# Nanobody replacements at the surface of an AlpA family regulator

The nanobody covered a largely helical, nonpolar surface of its target, an AlpA family phage regulatory protein from Mycobacteriaceae, together with adjoining loops and a short strand. All structures and binding outcomes described here were predicted computationally, and none was measured.

Target sequence: MTTDLLRTKQVTLQTGIPEGTLRWWRHCNEGPPSFKLGKKTVVYPADKLALWIASNEAVSTKGAL

Starting nanobody: EVQLLESGGGEVQPGGSLRLSCAASGFPIRHGPMSWYRQAPGKQREWVSVILIIHLTVYAESVKGRFTISRDNAKNTLYLQMSSLRAEDTAVYYCAKYDFSKHGYTTYWGQGTLVTVKP

Here is the predicted structure of the unmutated complex.
Amino acid sequence: MTTDLLRTKQVTLQTGIPEGTLRWWRHCNEGPPSFKLGKKTVVYPADKLALWIASNEAVSTKGAL
Amino acid sequence: EVQLLESGGGEVQPGGSLRLSCAASGFPIRHGPMSWYRQAPGKQREWVSVILIIHLTVYAESVKGRFTISRDNAKNTLYLQMSSLRAEDTAVYYCAKYDFSKHGYTTYWGQGTLVTVKP
């Protein structure tokens, strides 16, 4: 089974996560898994995006205090 | 206040079907991803399926082809249509909503609905 590959803007449209947040997470080696397709194009496999959403335990702002 | 209320669980024979519902309040379900999870006795909670904002759906391998996630934005309700049910599908099923931020994200859970597949 092949998976859809999403560009950063498509991830935002599908999840509501701002593009800036996605780029920041990439800089920090965090966030949904991504890879470069060719030299410049960052893509997110849709199945790995789903697993990242499903498996990450988030700390709420209140929980981070 | 975010609230999620699952319903539709019950007993069913192998090969049977059930439709689970998750009534959401306090937020529009069309604005973010939503998931179903399940937890069988003695096991860790496992992810079953997610529906993303536009129309992209993803399923755990164990349920592909048998389960369908959907939502009705007008009723603010998430669904899981389950078919070809097997004994290993017996679990408490939970719906989930996510709230993302730069510092992490929060998962909100419903209270669950029990599905029992009897031999």
């Amino acid at each position: 089974m092949t998976t859809d590959l999403l560009r950063t803007k498509q991830v935002t449209l599908q999840t509501g996560i701002p593009e800036g947040t996605l780029r920041w997470w990439r800089h920090c080696n965090e966030g949904p898994p991504s890879f470069k397709l060719g030299k410049k194009t960052v893509v997110y496999p849709a199945d790995k995006l789903a697993l990242w959403i499903a498996s990450n335990e988030a700390v709420s702002t209140k929980g981070a205090l | 206040e975010v609230q999620l209320l699952e319903s539709g669980g019950g007993e069913v024979q192998p090969g049977g079907s059930l439709r689970l519902s998750c009534a959401a309040s306090g937020f529009p379900i069309r604005h973010g991803p939503m998931s179903w999870y399940r937890q069988a006795p003695g096991k860790q909670r496992e992810w079953v399926s997610v529906i993303l904002i536009i129309h992209l759906t993803v399923y755990a391998e164990s349920v592909k082809g048998r389960f369908t996630i959907s939502r009705d934005n007008a009723k603010n309700t998430l669904y899981l249509q389950m078919s070809s049910l097997r004994a290993e599908d017996t679990a408490v099923y939970y719906c989930a909503k996510y709230d993302f931020s730069k510092h992490g994200y929060t998962t909100y859970w419903g209270q669950g609905t029990l599905v029992t597949v009897k031999p």

Residues were numbered sequentially along each chain, without an antibody numbering scheme. Initially, CDR2 lay against target Q14 and A50, the framework against target A54, and CDR3 against target W52 and I53. Each mutant was built on and compared with the baseline, the best design up to that point.

## L52→F/I54→L/T107→N

Predicted affinity was higher with L52→F/I54→L/T107→N, and this mutant became the baseline. In CDR2, L52 had touched only target Q14, whereas the larger phenylalanine also reached T15, L49, A50 and I53. Binder position 54 kept its contacts. In CDR3, N107 formed a backbone hydrogen bond with target V59. Either new interaction could have contributed.

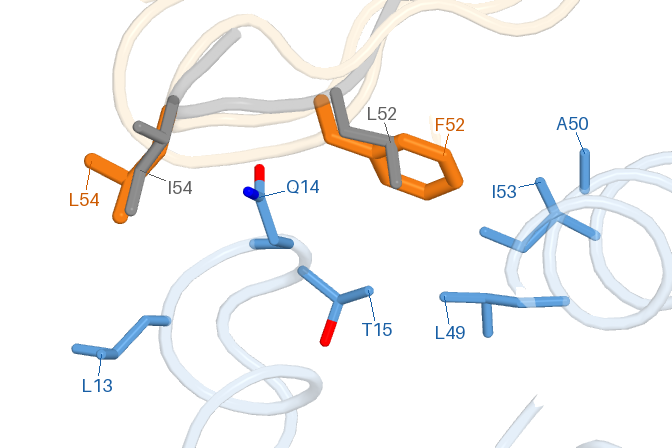
L52→F/I54→L near target Q14, T15, L49 and I53, with old side chains gray, new ones orange and target residues blue. Throughout, dashed lines are the polar contacts of just the one model drawn; the description keeps to bonds found in a majority of the models.

## K102→L/Y108→T

The CDR3 pair K102→L/Y108→T left predicted affinity about the same and was not kept. Leucine exchanged a glancing contact with target W25 for packing against T21, while threonine lost a marginal contact with target T61.

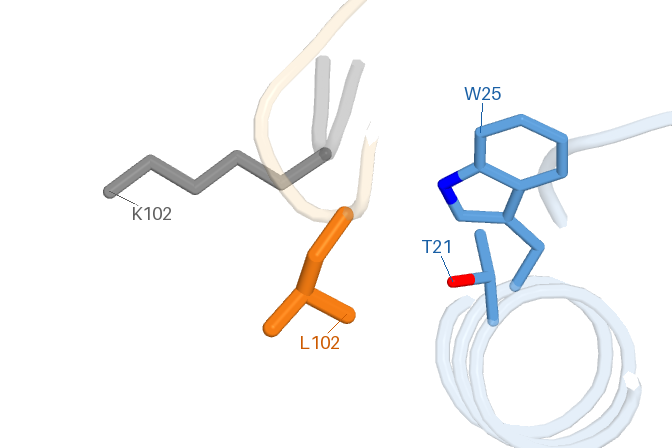
K102→L beside target T21 and W25.

## L56→V/V58→I

The modelled interaction got weaker with L56→V/V58→I in CDR2. The shorter V56 touched target Q14 instead of L6, while binder I58 kept valine's partners, target A46, D47 and A50. Lost reach toward target L6 was a plausible cause, although the replacements were not separated.

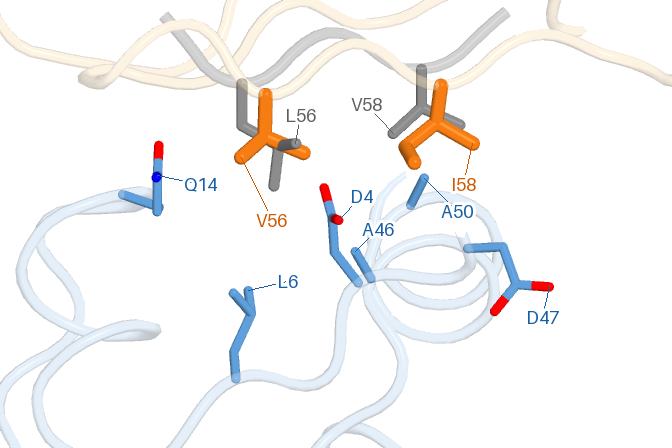
L56→V/V58→I among target L6, Q14, A46, D47 and A50.

## L56→M

L56→M alone made no appreciable difference to predicted affinity, so the baseline stood. The flexible methionine preserved contact with target L6 and added Q14 and A46, without evident benefit.

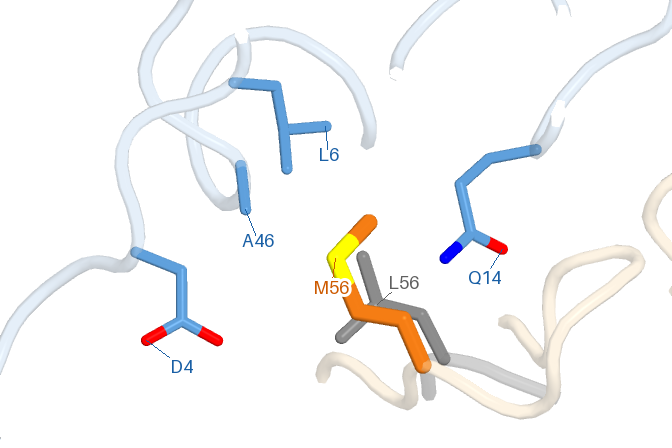
L56→M with target D4, L6, Q14 and A46.

## F100→M

With F100→M in CDR3, the modelled interaction was about as strong as before, and phenylalanine was retained. The ring had rested against target I17, W52 and I53, whereas methionine met only I17. The extra aromatic contacts apparently contributed little.

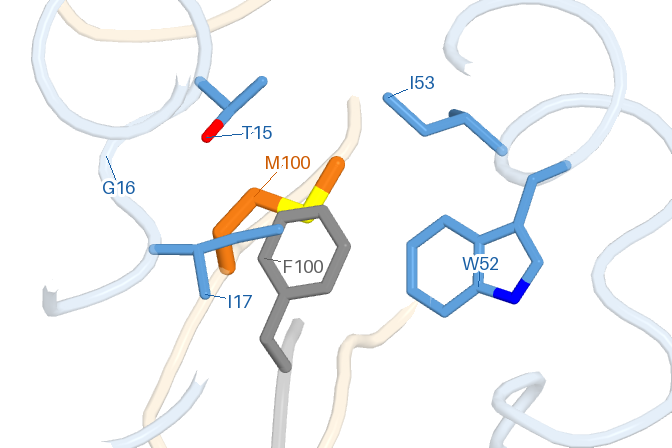
F100→M near target I17, W52 and I53.

## L56→M/Y98→F

L56→M/Y98→F strengthened the modelled interaction, and both replacements were carried forward. M56 again reached target L6, Q14 and A46. In CDR3, Y98 had contacted only target I53, but phenylalanine added I17 and W52. The pose shifted, moving binder F100 off target I53 and onto P18, T21 and W25, and binder Y105 lost a hydrogen bond to the target I53 backbone.

Because L56→M alone had been neutral, the gain probably arose from Y98→F or from the combination. Removing the hydroxyl may have let the ring settle among nonpolar side chains without burying a polar group.

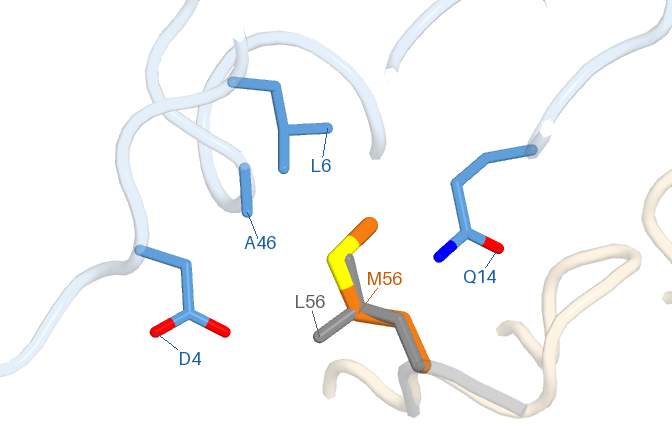
L56→M facing target D4, L6, Q14 and A46.

## F98→I

Predicted affinity was lower after F98→I. Isoleucine held on to target I53 but lost I17 and W52, and in the altered pose binder F100 withdrew from target P18 and T21. A smaller, branched side chain seemed unable to span this hydrophobic patch.

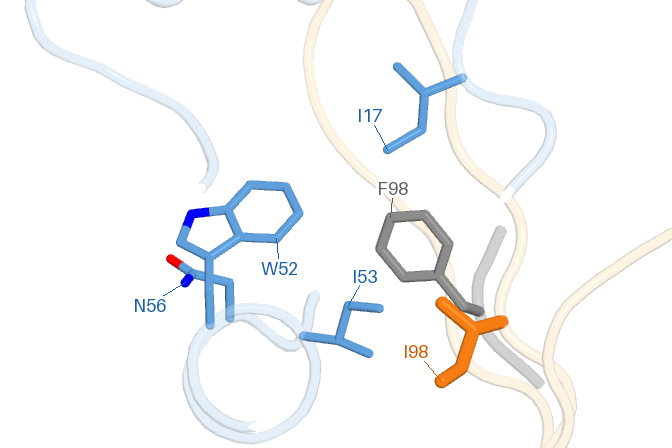
F98→I beside target I17, W52, I53 and N56.

## P33→G/V50→L/F98→Y

The modelled interaction became far weaker with P33→G/V50→L/F98→Y. Glycine in CDR1 gave up proline's packing against target T15 and I53, and tyrosine lost target I17 and W52. In CDR2, L50 added target I53 to its contact with A50, and the pose changed. The restored hydroxyl, a looser CDR1 or crowding by leucine could each have been costly.

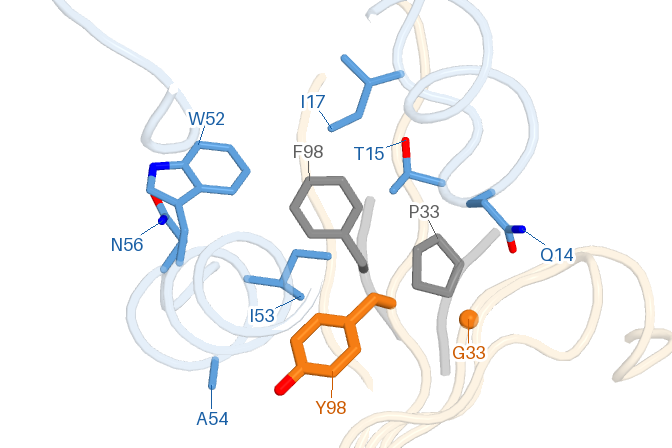
P33→G/F98→Y around target T15, I17, W52 and I53.

## F98→Y/F100→S

F98→Y/F100→S lowered predicted affinity. Tyrosine again touched only target I53. Serine formed a hydrogen bond to the target T15 backbone but gave up packing against I17, P18, T21 and W25. The new bond apparently did not offset the nonpolar contact lost across both positions.

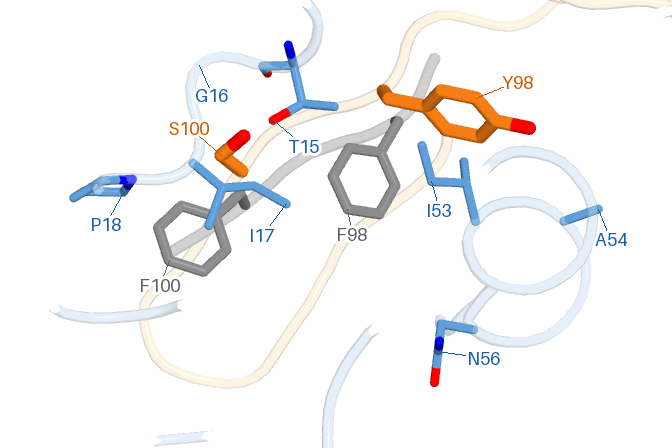
F98→Y/F100→S near target T15, I17, P18 and I53.

## F100→L

Predicted affinity held roughly steady with F100→L, which was not adopted. Leucine merely grazed target P18, where phenylalanine had covered I17, P18, T21 and W25. As with methionine, the result suggested that the ring's broad contact was dispensable.

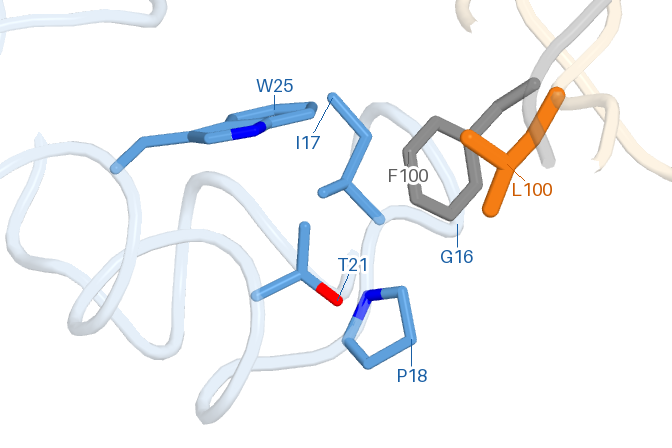
F100→L with target I17, P18, T21 and W25.

## L54→Y

The CDR2 replacement L54→Y weakened the modelled interaction. Tyrosine kept the contact with target L13 and the backbone hydrogen bond to Q14, but no longer packed against Q14. Its bulky ring may have fitted this helical surface less well than an aliphatic side chain.

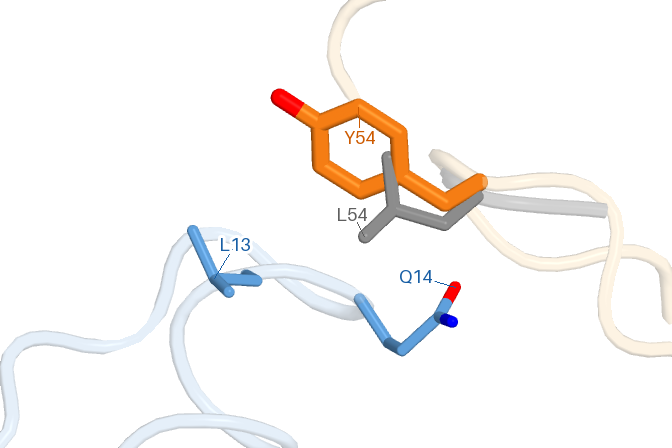
L54→Y beside target L13 and Q14.

## Y105→P

Y105→P in CDR3 gave higher predicted affinity and entered the baseline. Proline met the same target residues as tyrosine, W25, W52 and N56, so the contacts did not explain the gain. One possibility was that its restricted backbone favored the bound shape of the loop.

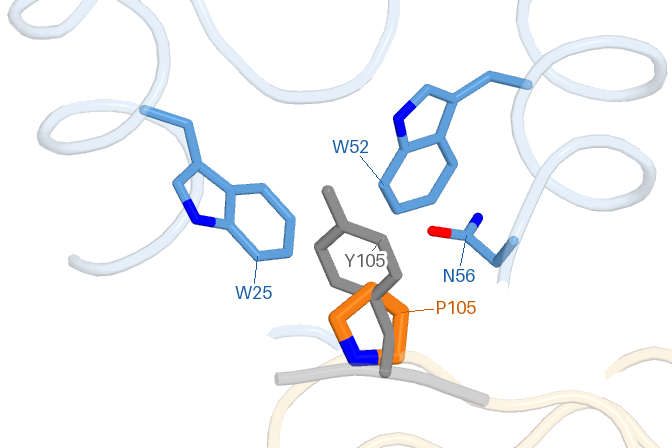
Y105→P against target W25, W52 and N56.

## V58→H/F100→L

The V58→H/F100→L mutant roughly matched the baseline in predicted affinity and was set aside. Histidine retained target A46, D47 and A50, while leucine kept only target I17 and W25. Elsewhere, binder Y37 and N107 gained hydrogen bonds to the target backbone and binder P33 lost target I53, changes that may have balanced out.

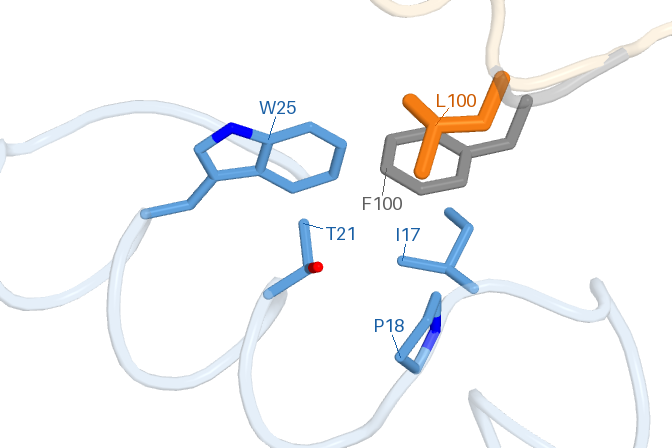
F100→L near target I17, P18, T21 and W25.

## G104→S

G104→S left the modelled interaction essentially unchanged, and glycine stayed. Neither residue made a stable contact with the target from this CDR3 position.

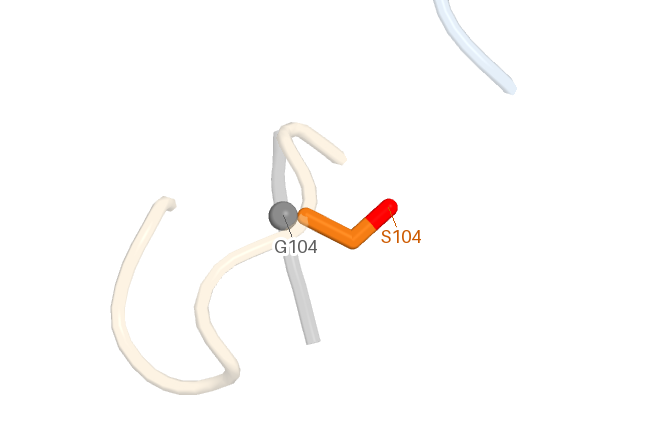
G104→S, with no target residue near enough to be drawn.

## F52→L/M56→G/N107→H

Predicted affinity was much lower for F52→L/M56→G/N107→H. Leucine kept target Q14 but lost T15, L49 and I53, and glycine lost target L6 and A46. Histidine still bonded to the target I53 backbone but lacked asparagine's main-chain pairing with target E57 and V59. The pose also moved, and the loss could not be assigned to one replacement.

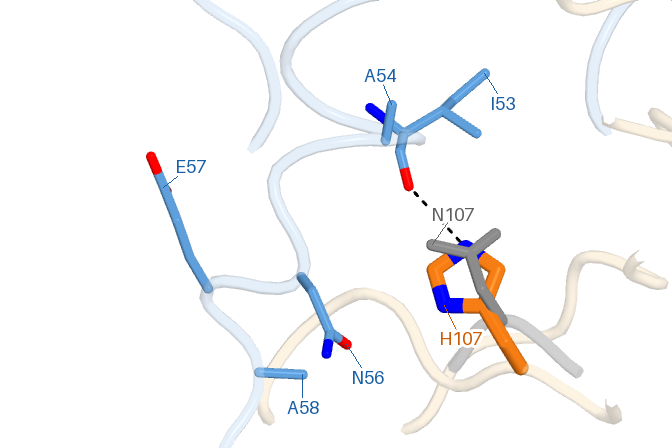
N107→H alongside target I53, N56, E57 and A58.

## F52→L/F100→L/T106→F

F52→L/F100→L/T106→F made the modelled interaction far weaker. Binder L52 again reached only target Q14, and L100 kept target I17 and W25. In CDR3, F106 brushed target S60 where threonine had packed against V59. Since F100→L had been tolerated earlier, the other two replacements were the likelier causes.

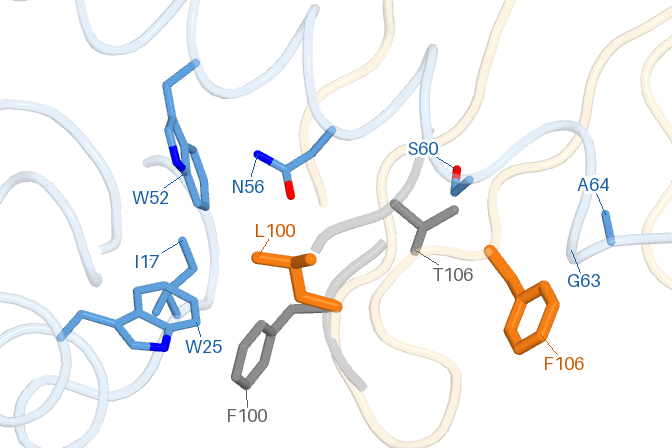
F100→L/T106→F with target I17, W25, W52 and S60.

## G104→D/T106→F/N107→H

Lower predicted affinity followed G104→D/T106→F/N107→H. Aspartate made no lasting contact, and binder position 106 moved from target V59 to A58. Histidine packed against and hydrogen-bonded to target I53 and N56, but the main-chain pairing with E57 and V59 disappeared again. That loss may have mattered, as may the CDR2 contacts lost with target L13, A46 and D47.

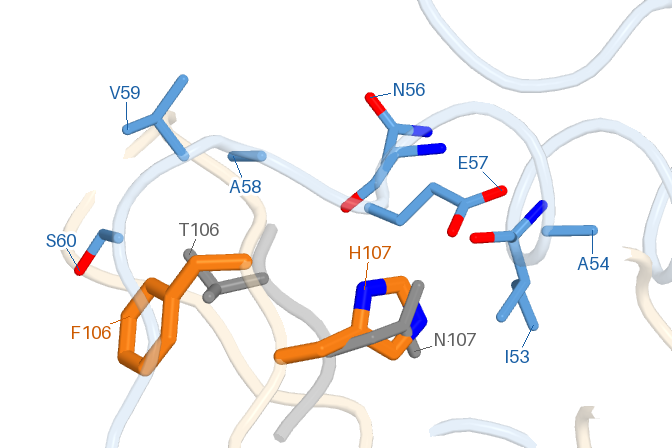
T106→F/N107→H along target I53, N56, E57, A58 and V59.

## The final design and what the predictions favored

The best design carried L52→F/I54→L/L56→M/Y98→F/Y105→P/T107→N. Its predicted affinity was far higher than that of the starting nanobody, and its interface was modelled with confidence.

Final nanobody: EVQLLESGGGEVQPGGSLRLSCAASGFPIRHGPMSWYRQAPGKQREWVSVIFILHMTVYAESVKGRFTISRDNAKNTLYLQMSSLRAEDTAVYYCAKFDFSKHGPTNYWGQGTLVTVKP

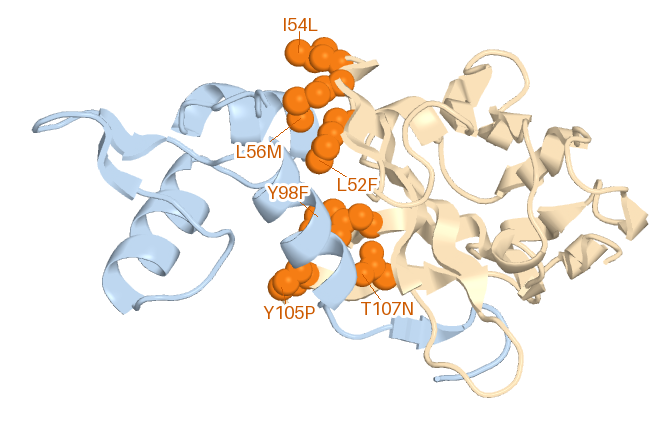
The whole final complex, with the target pale blue, the binder pale orange and side chains that differ from the start as orange spheres.

The predictions favored phenylalanine at binder positions 52 and 98, covering the largely nonpolar surface formed by target T15, I17, L49, W52 and I53, with binder P33 alongside. They also favored proline at 105, against target W25 and W52, and designs in which binder N107 paired with the backbone of target E57 and V59. In CDR2, an aliphatic residue suited position 54, and leucine or methionine at 56 was long enough to reach target L6. Position 100 tolerated leucine or methionine, and 104 tolerated serine.

The clearest replacements to avoid were isoleucine at 98 and tyrosine at 54, each of which lowered predicted affinity alone. On evidence from combined replacements only, the predictions also disfavored glycine at 33, leucine at 52, short side chains at 56, tyrosine at 98, phenylalanine at 106 and histidine at 107.